The site on this peptidylprolyl isomerase posed a problem of mixed chemistry. A binder had to cover a greasy stretch near the N-terminus together with a helical face where amides and lysines lay among hydrophobic side chains. Burying carbon is generally favorable, but a polar group stripped of water needs a new partner.

Target sequence: MKQLATTLLLLIFGVFFMQTQAQNPTINIEGTSASIVSKLGKSLVLTDQQQPKLLTLVTNYLQQKSNIQALKGSNEKAYQTKLNSMQNGLNNKLKALLGTEQFNNYLSLKPAAPDATNVLTYLYY

Starting minibinder, 82 residues: DLELLRFLLRQFEEIRRNLERGIRRYQRMEREADAAGEEGMATYQAAMQGETQLQIRLHIAEKAEREARRYIREEEARLANQ

Co-folded model of the target and the binder:
Amino acid sequence: MKQLATTLLLLIFGVFFMQTQAQNPTINIEGTSASIVSKLGKSLVLTDQQQPKLLTLVTNYLQQKSNIQALKGSNEKAYQTKLNSMQNGLNNKLKALLGTEQFNNYLSLKPAAPDATNVLTYLYY
Amino acid sequence: DLELLRFLLRQFEEIRRNLERGIRRYQRMEREADAAGEEGMATYQAAMQGETQLQIRLHIAEKAEREARRYIREEEARLANQ
Repeated sequence: MKQLATTLLLLIFGVFFMQTQAQNPTINIEGTSASIVSKLGKSLVLTDQQQPKLLTLVTNYLQQKSNIQALKGSNEKAYQTKLNSMQNGLNNKLKALLGTEQFNNYLSLKPAAPDATNVLTYLYY
Repeated sequence: DLELLRFLLRQFEEIRRNLERGIRRYQRMEREADAAGEEGMATYQAAMQGETQLQIRLHIAEKAEREARRYIREEEARLANQ
């Protein structure tokens, strides 16, 4: 009975707990975005007009990903749902920015698994 | 004890429903802000942060509901064996 009451009270208290958000991964979003755009610029043969627009899309996507990072481990179902929605939104914006061949090449660049040595991992995982 | 557990379950269910309503409101704000393009970006980021906080609390509320239902089942089984 004490353990039951204690457990339920802790769960009730936890529901009302205000989260102090820790910083997400210590990646340099601006530096990482620049590296991604450099790699994609070569792989997709981006025009001068496409490069700054891609940088904006990638930077915004990484910032969005940073905003939901606290869900990873706290509410994994919500994390995966939001991540999937964000990736779909990114793909739609890329489809509008890129030509058909460029977009198909972008899809083919997905690493087979998360790869710490491949900066593109941040876009697909 | 069983009445208390059922009361707590009802409280957790109400908390969960309130959190779900708040999450849907933030998700609407995100969609509208995303449709506004660059001008909506700050609002989108703020709504994402707000939703993140509610989703963390929602997970806790869902766990509390599962635990309350488990304790209710165990107590009902205990009483049935008396």

All structures were computed, and each substitution's effect was inferred from the predicted interface rather than measured.

In the starting model, the binder's first helix laid L8, F12 and I15 against target L8, I12 and F16, while its E30 and D34 paired with target K82 and K93. The second helix ran along the target's mixed face, from N60 past N67 and L71 to the loop at S74 and N75, then reached the greasy stretch. Each design was made from, and compared with, the best sequence so far, called the parent.

## Design 1: E38K and M48R

Together, E38K and M48R in the second helix were predicted to weaken binding greatly. Binder E38 had only grazed target T56, whereas M48 had rested against target K82 and M86. The variant could not be placed reliably. An arginine beside a lysine may have been repelled, but the two substitutions could not be judged separately.

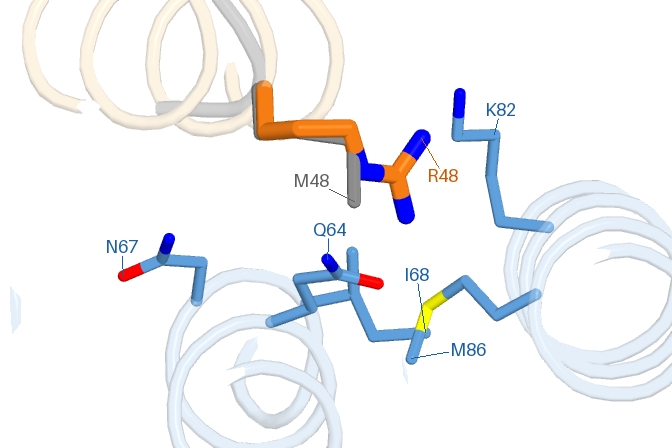
M48R, overlaid on the parent's pose near target K82 and M86, with the old side chain gray, the new one orange and target residues blue. Only one of the repeated predictions is pictured each time, with dashes for its possible hydrogen bonds; only those that persist from model to model count as bonds in the text.

## Design 2: F12W and I60L

Combining F12W in the first helix with I60L in the second left predicted binding about the same, and neither was kept. Binder F12 had touched target L8 and I12; tryptophan met I12 and V15 instead. Leucine at position 60 preserved the contact with target V15. Binder L8 and A64 lost their contacts with target L8 and L11, suggesting that this greasy patch tolerated some rearrangement.

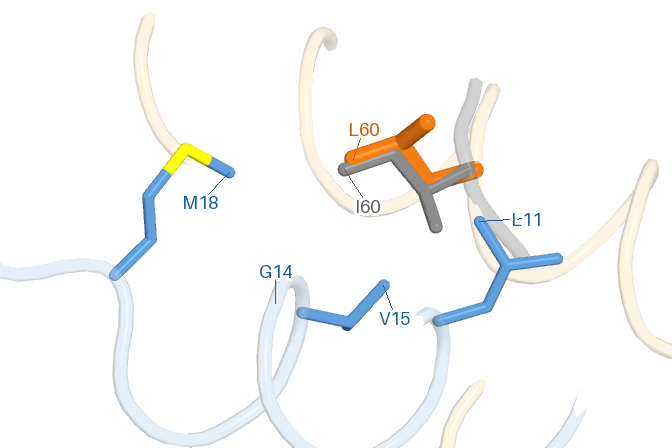
I60L beside target L11, G14, V15 and M18.

## Design 3: I56Q

I56Q was predicted to impair binding severely. This second-helix isoleucine had nestled among target A70, L71 and S74, and the glutamine variant gave no dependable complex. An amide was probably a poor replacement for branched hydrocarbon against the target's alanine and leucine.

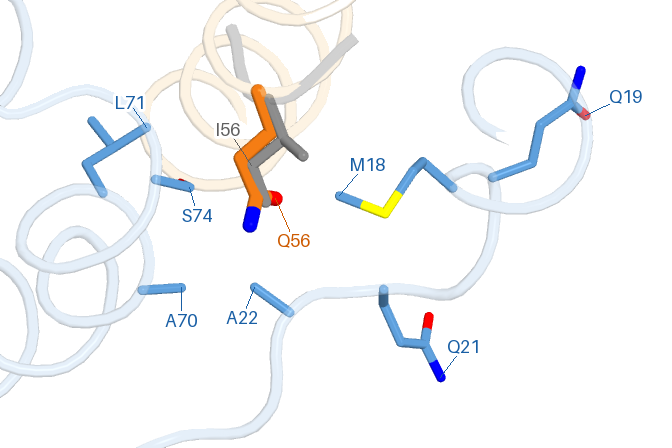
I56Q with target A70, L71 and S74 among the surrounding residues.

## Design 4: H59S and K63L

Predicted binding fell sharply with H59S and K63L, both in the second helix. Binder H59 had lain against target S74 and N75 and hydrogen-bonded to the S74 backbone, while binder K63 had no consistent partner. Losing the histidine's reach to that loop seemed the likelier cause, although the paired change and an uncertain pose left this unproven.

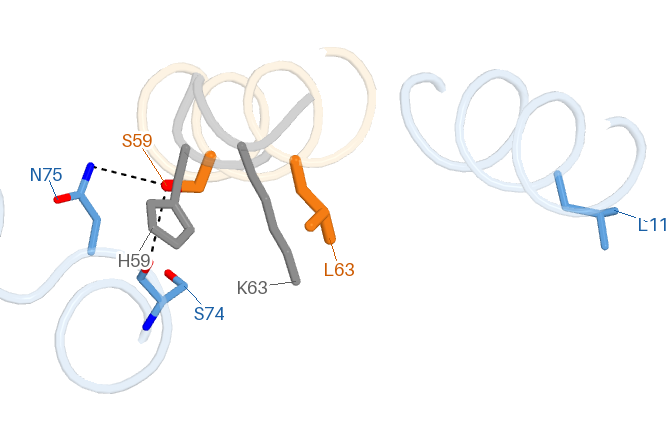
H59S and K63L with target L11, S74 and N75.

## Design 5: L5V

L5V made no appreciable difference to predicted binding and was not retained. The leucine, early in the first helix, had brushed target L8, and valine brushed target L4 and L8. Such marginal contact apparently put little demand on side-chain length.

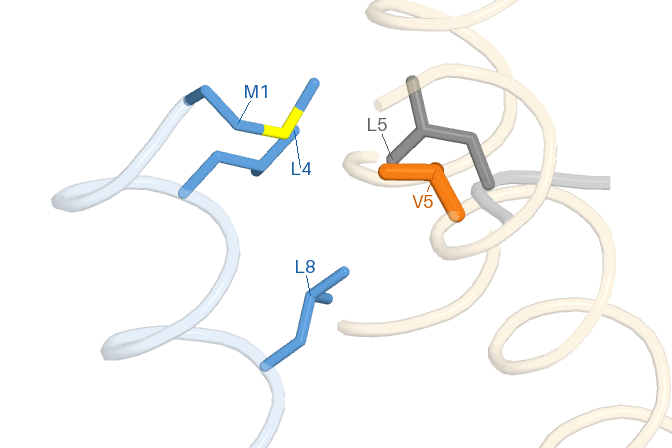
L5V near target M1, L4 and L8.

## Design 6: M48Y

On its own, M48Y was predicted to weaken binding substantially. No trustworthy arrangement replaced the methionine's contacts with target K82 and M86. A broad, rigid ring may not have fitted a space that had accommodated a slim, flexible chain.

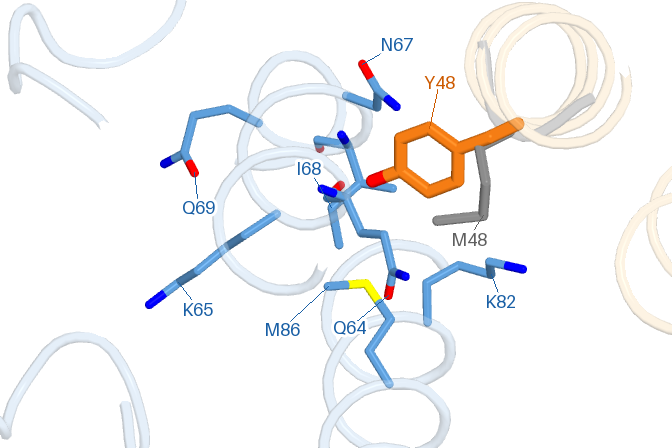
M48Y, overlaid on the parent's pose among target Q64, N67, I68, K82 and M86.

## Design 7: E51Y

A large loss of predicted binding followed E51Y. From the second helix, the glutamate had both leaned against target K82 and formed a salt bridge with it. Tyrosine offered surface but no negative charge, and the binder's placement became uncertain. The missing ion pair was a plausible cause, as was the added bulk.

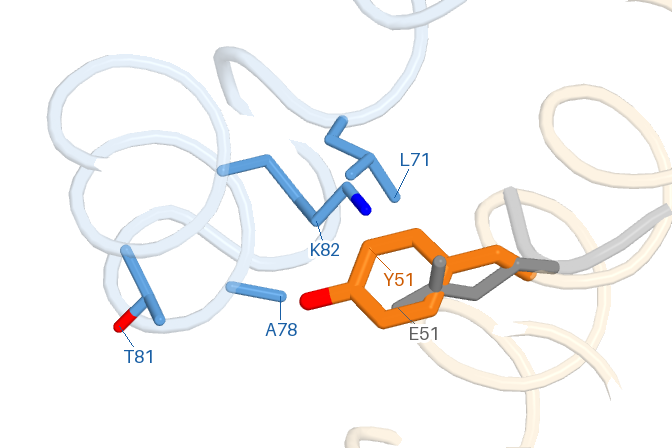
E51Y, overlaid on the parent's pose beside target L71, A78, T81 and K82.

## Design 8: Y44L and M48W

The pair Y44L and M48W was predicted to impair binding heavily. On successive helical turns, binder Y44 had covered target Q64, and binder M48 had met target K82 and M86. The new contacts could not be established. Tryptophan may have crowded position 48, as suspected for tyrosine, though removing the ring at 44 could also have mattered.

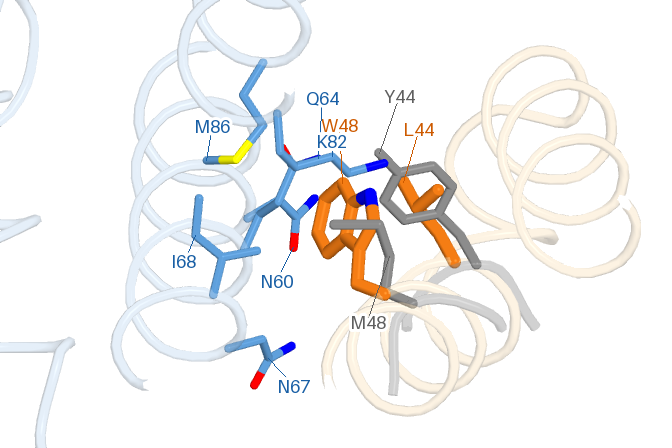
Y44L and M48W facing target N60, Q64, N67, I68, K82 and M86.

## Design 9: D34W and R57M

With D34W and R57M, binding was predicted to be far weaker. Binder D34 in the first helix had formed a salt bridge with target K93, and binder R57 in the second had touched target V15. Tryptophan could not preserve the ion pair, but without a reliable model or single substitutions, neither change could be blamed alone.

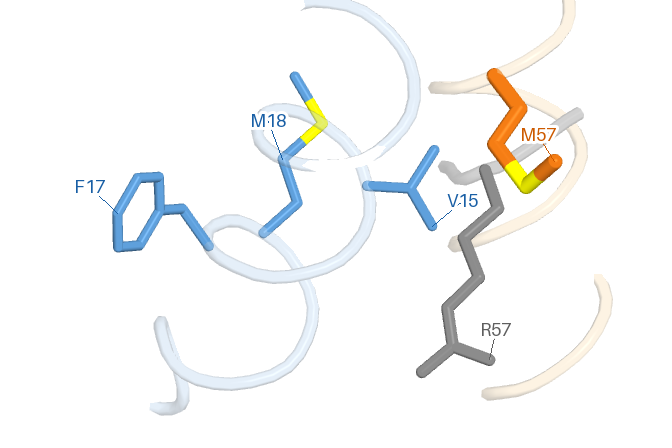
R57M near target V15, F17 and M18.

## Design 10: E30R

The charge reversal E30R was predicted to weaken binding drastically. This first-helix glutamate had shared target K82 with binder E51. The variant had no well-defined placement, but arginine presumably turned an attraction into a repulsion. The starting sequence remained the parent.

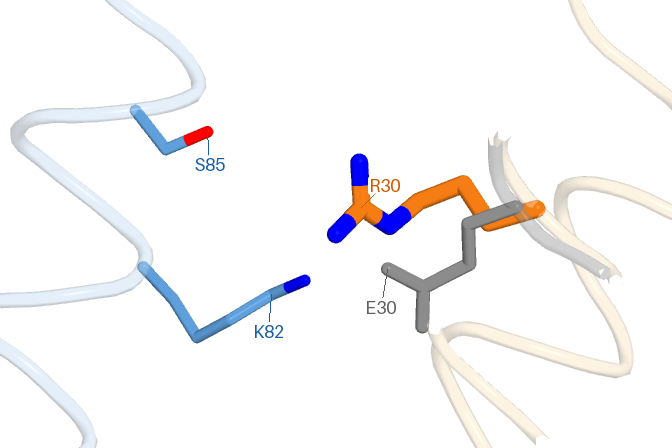
E30R, overlaid on the parent's pose next to target K82 and S85.

## Design 11: M48L

M48L was predicted to strengthen binding greatly, and this design became the parent. Where methionine had contacted target K82 and M86, leucine settled against target Q64, N67 and I68. Its compact, branched shape probably suited that surface better than a ring or a longer chain, with less flexibility to lose on binding. The gain came even though binder F12 let go of target L8, and binder R57 of target V15.

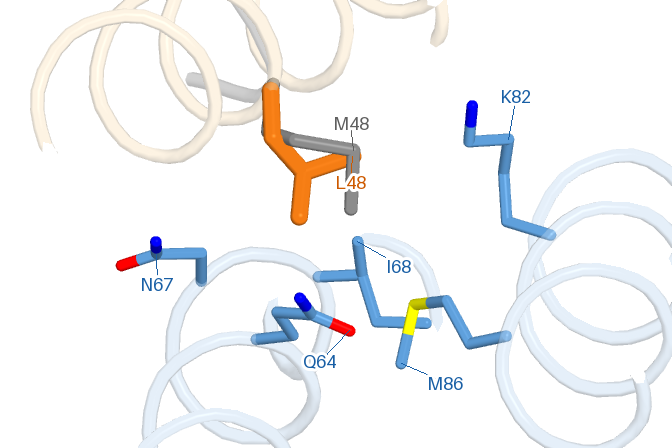
M48L among target Q64, N67, I68, K82 and M86.

## Design 12: Q45F

Q45F was predicted to impair binding severely. In the new parent, this second-helix glutamine had hydrogen-bonded to target N67 and the backbone of target N60, while resting on target Q63. Phenylalanine could make neither hydrogen bond, and no credible complex emerged. The ring may have left those polar groups unpartnered, or simply been too large.

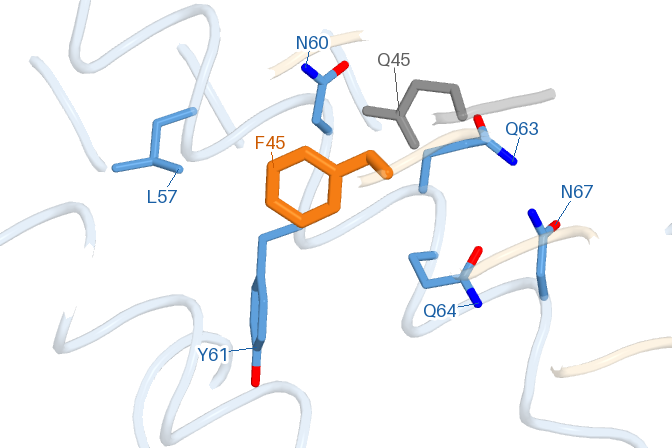
Q45F opposite target N60, Q63, Q64 and N67.

## Design 13: L4H

Predicted binding was essentially unchanged by L4H, so the parent stayed. Neither leucine nor histidine at this first-helix position engaged the target consistently. Farther away, binder Q45 gained a hydrogen bond to target N60 and contact with target Q64, without evident benefit.

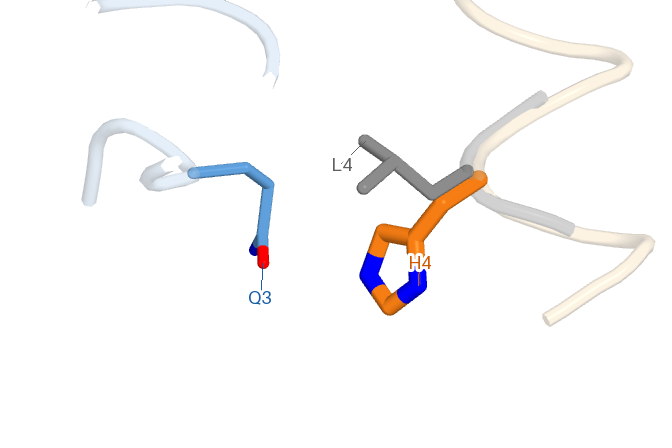
L4H near target Q3, with the parent overlaid on the new pose.

## Design 14: I60Y

I60Y was predicted to weaken binding and was not kept. In this parent, binder I60 had no persistent contact, whereas tyrosine reached target G14, V15 and M18. Binder F12 and R57 also regained target L8 and V15, respectively. The contacts did not explain the loss: touching more of the target was not enough.

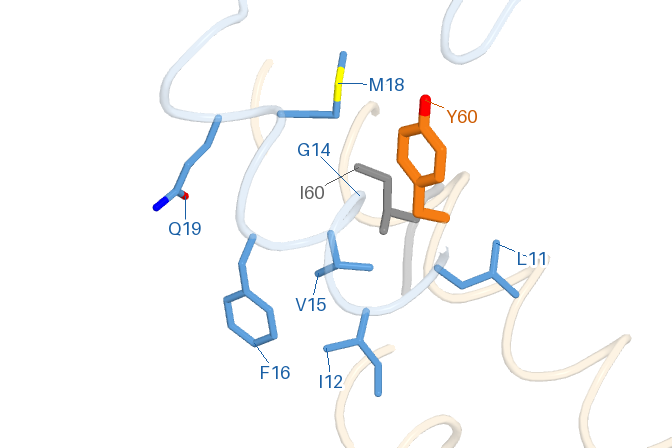
I60Y against the target stretch that includes G14, V15 and M18.

## Design 15: Q49R

Q49R was predicted to improve binding and joined M48L in the parent. The second-helix glutamine had both touched and hydrogen-bonded to target N67. Arginine kept the contact without the hydrogen bond, and binder Q45 gained contact with target Q64. The helix may have seated better, but no new salt bridge appeared to account for the gain.

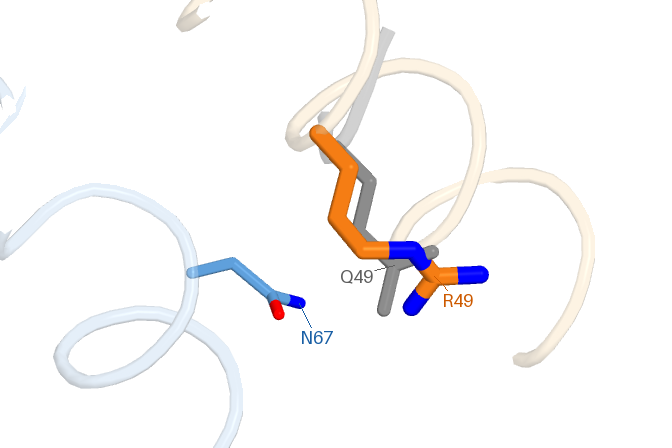
Q49R beside target N67.

## Design 16: T52V and I60V

Made together, T52V and I60V were predicted to strengthen binding, and both were carried forward. Binder T52 had hydrogen-bonded to the backbone of target N67 and touched target L71. Valine, similar in shape but with a methyl replacing the hydroxyl, gave up that bond and lay against target I68 and L71. Two turns along the second helix, V60 picked up target V15, which the parent's isoleucine had not held. Either hydrophobic contact, or both, could have supplied the gain.

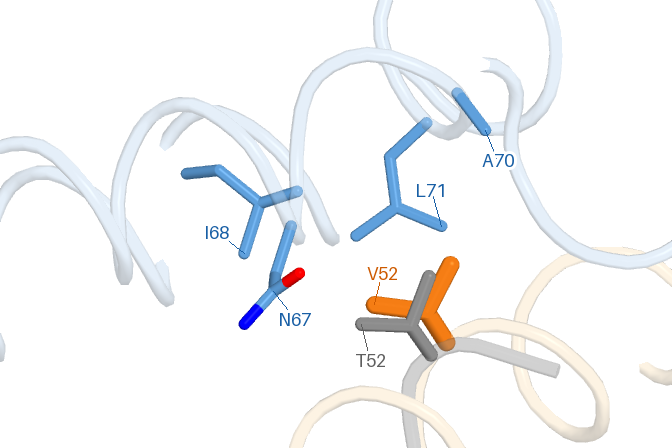
T52V with target N67, I68, A70 and L71.

## Design 17: M41Y

M41Y had little effect on predicted binding and was not adopted. Early in the second helix, methionine and tyrosine both lay across target T56 and N60. There seemed to be room for a ring, but it found no additional partner.

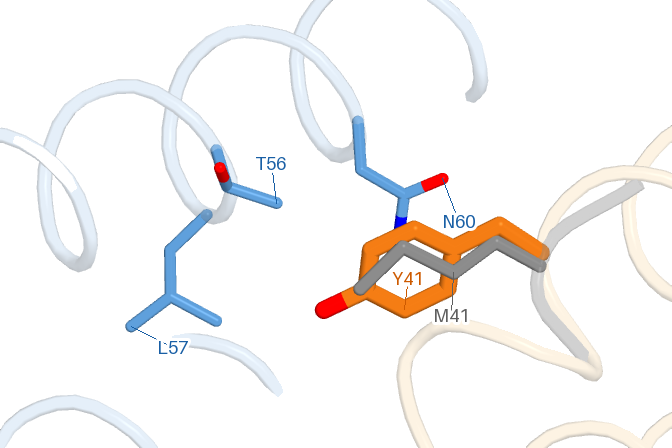
M41Y near target T56, L57 and N60.

## What the predictions favored

Design 16 was the best overall. It carried M48L, Q49R, T52V and I60V, had a confidently modelled interface, and was predicted to bind far better than the start.

Final sequence: DLELLRFLLRQFEEIRRNLERGIRRYQRMEREADAAGEEGMATYQAALRGEVQLQIRLHVAEKAEREARRYIREEEARLANQ

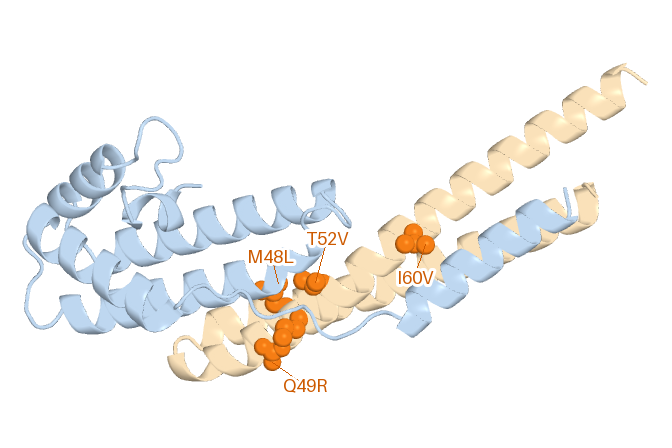
The final complex, with the target pale blue, the binder pale orange, and the side chains changed by M48L, Q49R, T52V and I60V as orange spheres.

The predictions favored compact aliphatic side chains along the binder's second helix, facing the target from Q64 to S74. Leucine at 48 was the clearest case, isoleucine at 56 far outperformed glutamine, and valines at 52 and 60 helped when introduced together. Around these, the favored binder offered polar partners: Q45 for target N60 and N67, R49 against target N67, and the acids E30 and E51 for target K82. Binder D34, opposite target K93, and binder H59, at the target's S74 loop, also seemed worth keeping, though both were changed only in pairs.

Binder positions 4, 5, 12 and 41 tolerated the replacements tried, without benefit. The predictions argued against aromatic rings at binder positions 45, 48, 51 and 60, a polar amide at 56, and positive charge facing target K82.